A minibinder against an Actinomycetes ester cyclase

Our starting design is a helical minibinder of 66 residues, which sits with its fourth helix laid across loops and helices of its target, an ester cyclase from Actinomycetes.

Here is the binder: SDDDDDEMEKELLELFEEYGDSDPEEVVKKFLEKFGGPEGRDVLKKAAKKNPDLRILLIVADQFLA

And here is the target: MTDDHAVEQANAEITRRWFTGGWTTDPDMADDVFSPQFRTNGLLVGVRGPLETVRRRLAAFPDLETEIEDLISAADKVVVRVRWTGTQTGDYSGVPAGGKRVEVRVMSIWRFAEGKVVDNWTIQDQFSLLQQTGYLSQDLTTAQGRRYAAAD

Nothing here is measured: the structures are predicted, and every statement about binding is inferred from them.

Along that fourth helix, R55 and I59 meet a target patch that includes G94, L130 and Y135, and D62 forms a salt bridge with target R56. The backbones of binder F64 and L65 hydrogen-bond to target N41 and T53. From neighboring helices, binder L32 rests against target L43, and binder R41 lies beside target R56 despite their shared positive charge. We compare each variant with its parent, the best design so far.

1. With E33K and F64L in place, the binder is predicted to outperform the parent. Binder position 33 only grazes target L43, whichever charge it carries. L64 keeps the backbone hydrogen bond to target N41 but gives up the phenylalanine's close fit against target N41 and L43. These contacts don't explain the gain, and we can't credit either replacement alone. Both go forward.

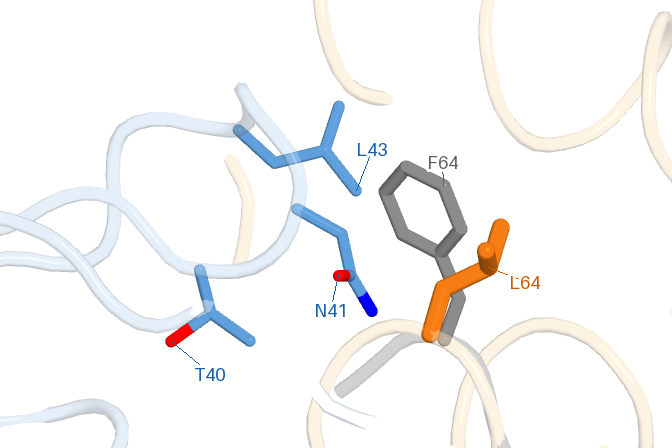
F64L beside target T40, N41 and L43, with the old side chain in gray, the new one in orange and target residues in blue. The close-ups each come from a single predicted structure, whose polar contacts are dashed; the text goes by what most predictions agree on, which may be fewer bonds.

2. When L32Y, E39D and D42N are introduced into the parent, predicted binding is weakened. The tyrosine only brushes target L43, where leucine sits snugly, and D39 loses a faint contact with target R48. Neutral N42 can't make the aspartate's salt bridge to that arginine, and the backbone hydrogen bond between binder G37 and target L44 goes too. Any of these losses may contribute, and we keep the parent.

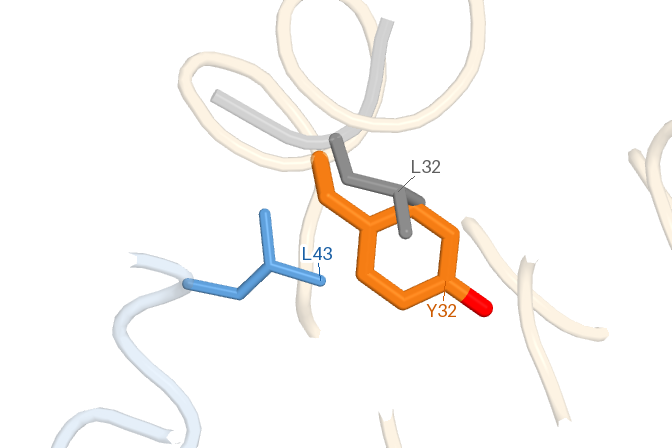
L32Y next to target L43.

3. Applied to the parent, K29L and A66F strongly disfavor binding in the model. Both add contact: L29 settles against target L43, and F66 reaches target F19, T40, W110, N120 and T122. But binder I59 and L65 lose their backbone hydrogen bonds to target Q126 and T53. Perhaps making room for the ring displaces the fourth helix. Neither replacement is kept.

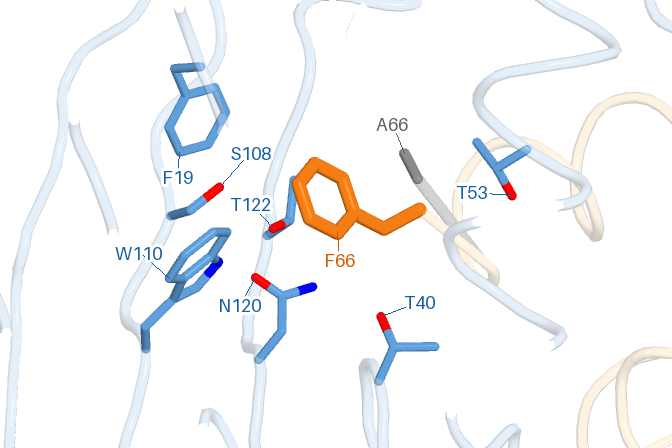
A66F among target F19, T40, W110, N120 and T122.

4. With E39A, R41K and R55L in place, the binder is predicted to fall far below the parent. A39 has no lasting contact, while K41 leaves target R56 for a salt bridge with target E52. L55 still meets target Y135, but its hydrocarbon side chain can't reproduce arginine's hydrogen bond to the backbone of target G94. Binder G37 and P38 also lose their hold. The new charge pair apparently can't make up the difference, so the parent stays.

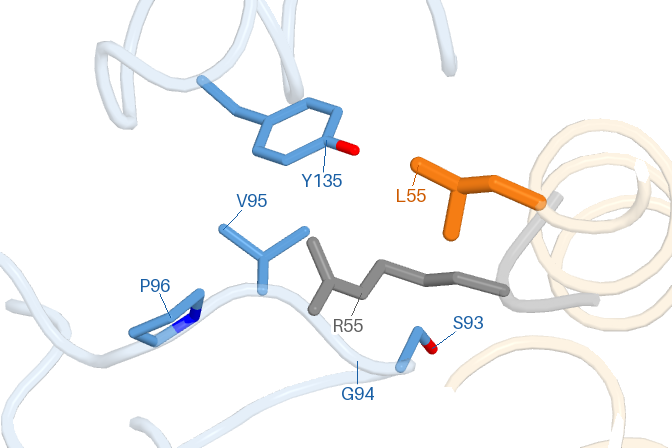
R55L with target S93 through P96 and Y135.

5. When L58R, I59L and L65F are introduced, modelled binding is greatly weakened. R58 brings positive charge near target R56. L59 keeps target S93 and L130 but loses target V95, Q126 and Y135, suggesting that isoleucine's branching suits this patch better. F65 gains contact with target T40, L43 and V45, while the binder's third helix sheds contacts. We can't separate these effects, and all three replacements are dropped.

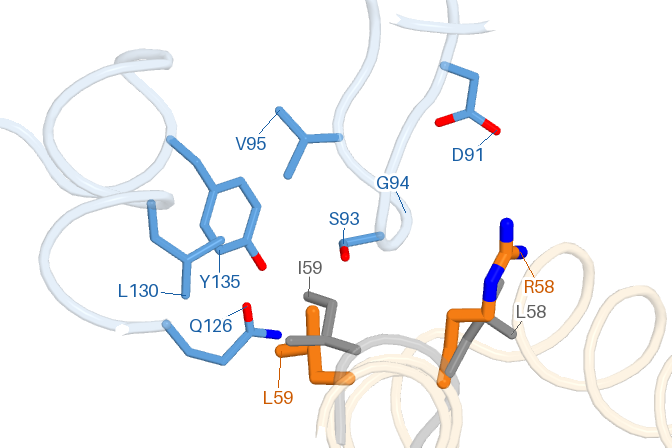
I59L and L58R near target S93, V95, Q126, L130 and Y135.

6. Applied to the parent, L32M and R41D are predicted to disfavor binding severely. You might expect an aspartate to suit target R56 better than arginine does, and methionine to stand in for leucine against target L43. Yet this variant can't be placed reliably on the target, so we have no new contacts to explain the result. The parent stands.

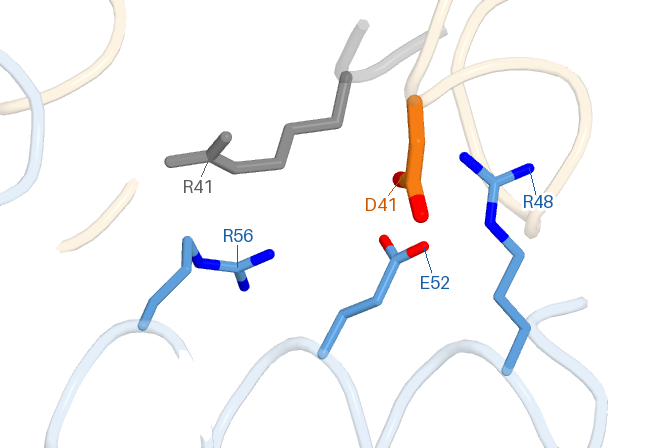
R41D near target R48, E52 and R56, with the variant laid onto the parent's pose.

7. With K10A and P38H in place, the binder roughly matches the parent in predicted binding. Binder position 10 stays out of the interface. H38 retains proline's contacts with target V45 and R48, adding hydrogen bonds to the target's V45 backbone and E52. Meanwhile, binder G37 loses its backbone bond and binder D42 its salt bridge. Gains and losses may cancel, and we stay with the parent.

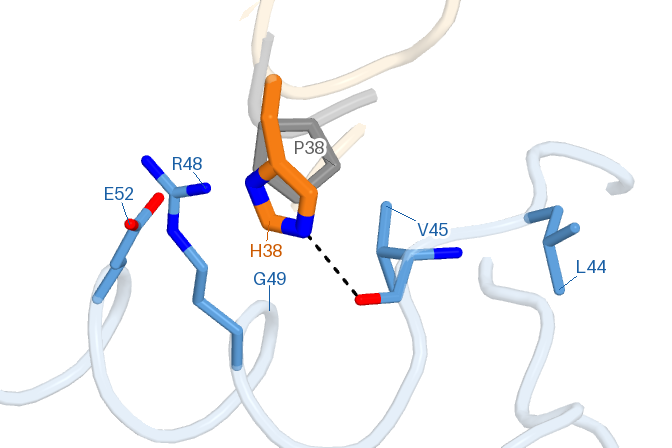
P38H beside target L44, V45, R48 and E52.

8. When K33A, E39V and R41K are introduced, computed binding is much weaker. A33 skims target L43 as lysine does, and V39 loses a light touch on target R48. K41 remains near the positive charge of target R56 but no longer nestles against it, so it may keep the repulsion without the compensating contact. Binder G37, P38 and D42 lose interactions as well. Nothing is carried forward.

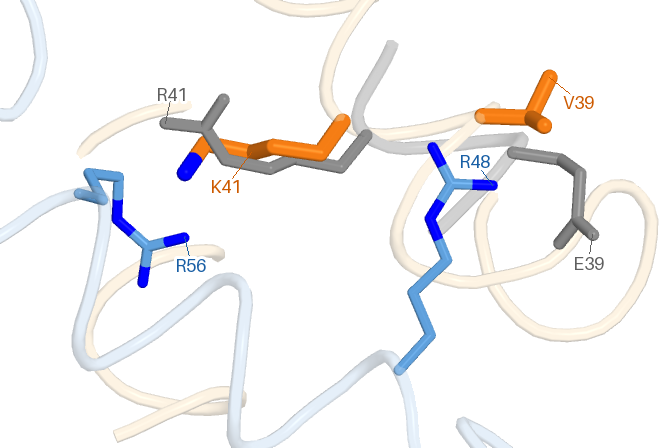
R41K and E39V with target R48 and R56.

9. Applied to the parent, P38E, Q63L and L65P heavily disfavor predicted binding. No trustworthy complex emerges, so we can only reason from the parent. There, P38 lies against target V45 and R48, Q63 hydrogen-bonds to the backbone of target Q124, and the L65 backbone bonds to target T53. Leucine lacks glutamine's polar group, and proline may distort the helix end. We set the variant aside.

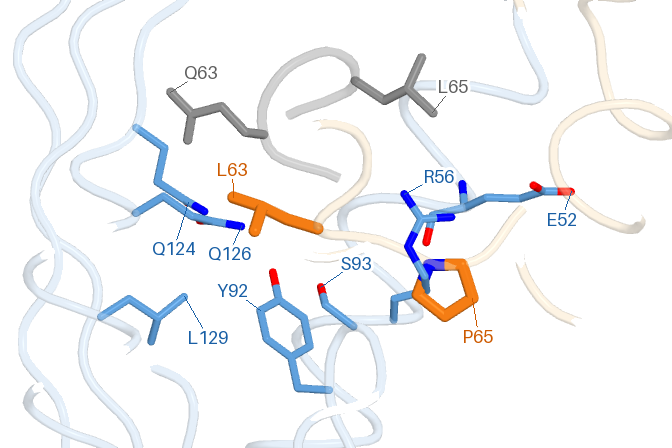
Q63L and L65P near target R56, S93, Q124 and Q126, with the variant overlaid on the parent's pose.

10. With E39R and L58R in place, the binder is expected to underperform the parent by a wide margin. R39 finds no stable partner, and R58 touches target S93 just as leucine does. Elsewhere, binder G37, P38 and R41 lose contacts with target L44, V45 and R56. Extra positive charge may be unwelcome near the target's arginines, though the contacts don't establish that. The parent is unchanged.

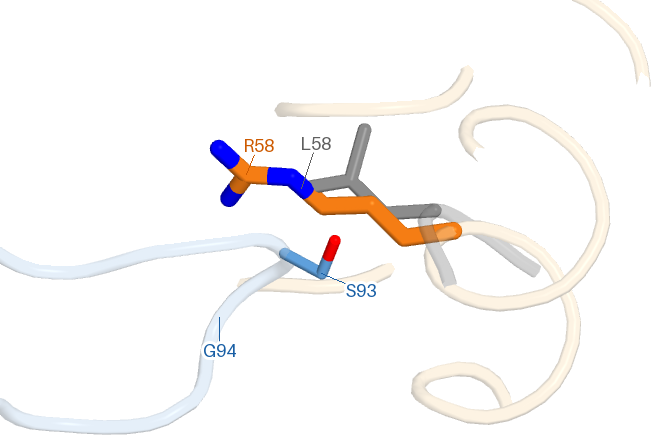
L58R beside target S93 and G94.

11. When E39K and R41L are introduced, binding is predicted to weaken. K39 loses the glancing contact with target R48, and L41 lies against target E52 instead of target R56. Binder D62 gains hydrogen bonds to target Y92 and Q124, but binder G37 and D42 lose their backbone bond and salt bridge. Removing the like-charge pairing brings no net benefit in this combination, so we keep the parent.

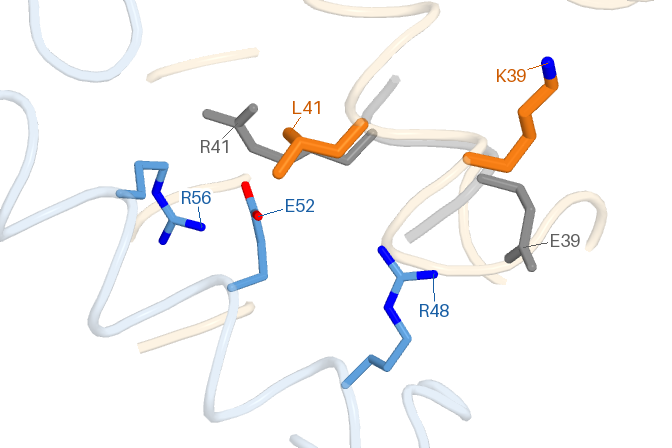
R41L and E39K with target R48, E52 and R56.

12. Applied to the parent, G36M, R41W and D42W sharply disfavor modelled binding. M36 makes fuller contact with target L44 than glycine does, and W41 lies against target R56. W42, however, forfeits the salt bridge to target R48, and binder G37 and P38 disengage. So much added bulk may keep the third helix from seating. We discard these replacements.

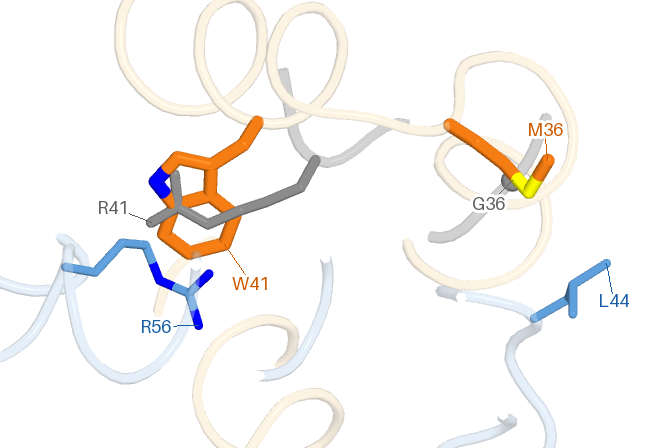
R41W and G36M with target L44 and R56.

13. With G37A, P38H and A66S in place, the binder outperforms the parent in the prediction. A37 gives up the backbone bond to target L44, while H38 hydrogen-bonds to the backbone of target V45. Where A66 makes only light contact, S66 bonds through its backbone to target T40 and N120. Binder D42 loses its salt bridge and binder I59 its backbone bond, so neither looks indispensable. P38H gave no net gain alongside K10A, which hints that the better-anchored tail, or alanine's preference for helices, contributes here. No replacement is isolated, and all three enter the new parent.

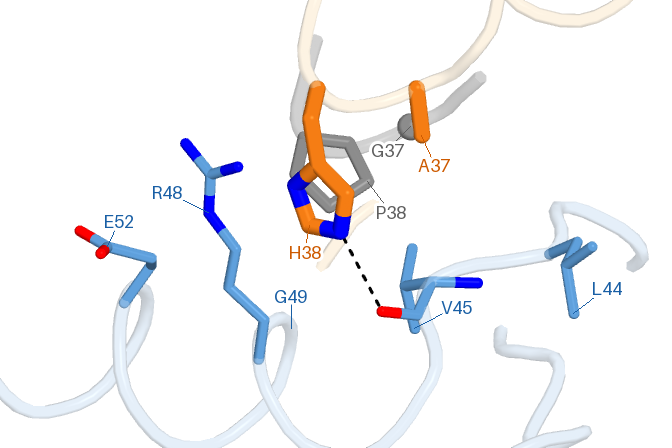
P38H and G37A beside target L44, V45, R48 and E52.

14. When K29H and R55K are introduced into this parent, predicted binding is essentially unchanged. H29 gains a hydrogen bond to the backbone of target N41 and settles against target L43, which binder K33 releases. K55 preserves the bond to the backbone of target G94 and still touches target Y135, though without hydrogen-bonding to it. Lysine seems to cover much of arginine's role, but neither replacement is adopted.

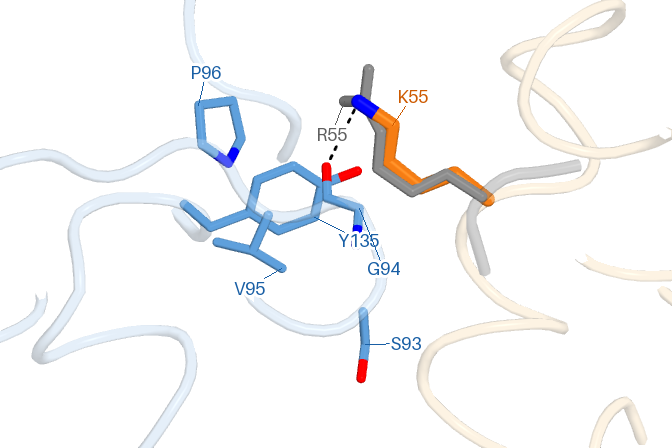
R55K with target G94, V95 and Y135.

15. Applied to the parent, D6E, L13V and K29H are computed to be about neutral for binding. Binder positions 6 and 13, in the first helix, have no persistent target contact before or after. H29 again engages target N41 and L43 as binder K33 loses its contact, which looks like an even trade. The parent remains.

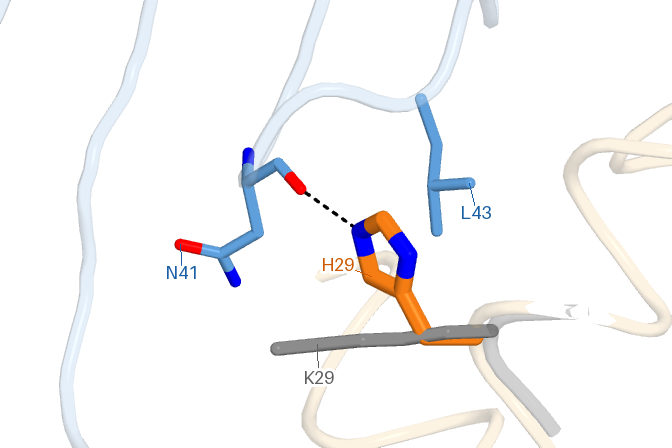
K29H next to target N41 and L43.

16. With K10A and L13V in place, the binder is predicted to roughly match the parent. Both sit in the first helix, and neither old nor new side chains engage the target, which probably explains the indifference. Binder Q63 shifts from target Q126 to target Q124 with no evident benefit. We keep the parent.

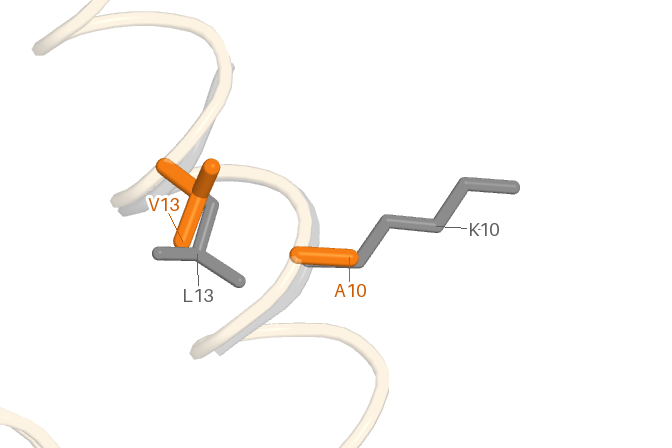
K10A and L13V, with no target residue close enough to be drawn.

The best design overall is therefore variant 13, which carries E33K, G37A, P38H, F64L and A66S and is predicted to bind far better than the start.

Here is its sequence: SDDDDDEMEKELLELFEEYGDSDPEEVVKKFLKKFGAHEGRDVLKKAAKKNPDLRILLIVADQLLS

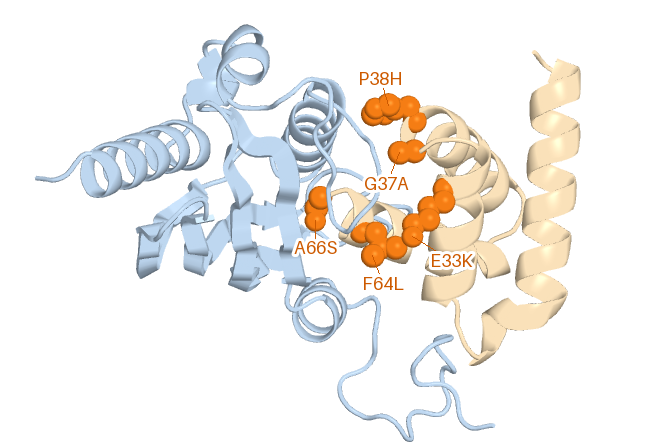
The whole final complex, with the target pale blue, the binder pale orange and side chains that differ from the start as orange spheres.

So what does this target want? Since the replacements come in groups, each preference is an inference. On the binder's fourth helix, the predictions favor arginine or lysine at 55 to reach the backbone of target G94, leucine at 58, and isoleucine at 59 against target V95, L130 and Y135. The best design also retains acidic D62 facing target R56 and polar Q63 beside target Q126. Binder positions 64 to 66 hold on mainly through backbone hydrogen bonds, with two leucines and a small final residue favored.

On the binder's neighboring helices, the predictions favor leucine at 32 and lysine at 33 against target L43, alanine at 37 with histidine at 38 by target V45, and arginine at 41 despite the like charge opposite. They argue against replacing that arginine, putting positive charge at 58, losing the hydrogen-bond donor at 55, or crowding the third helix and tail with large hydrophobic rings. Every variant that alters binder E39 also fares worse, while the first-helix replacements tried make little predicted difference.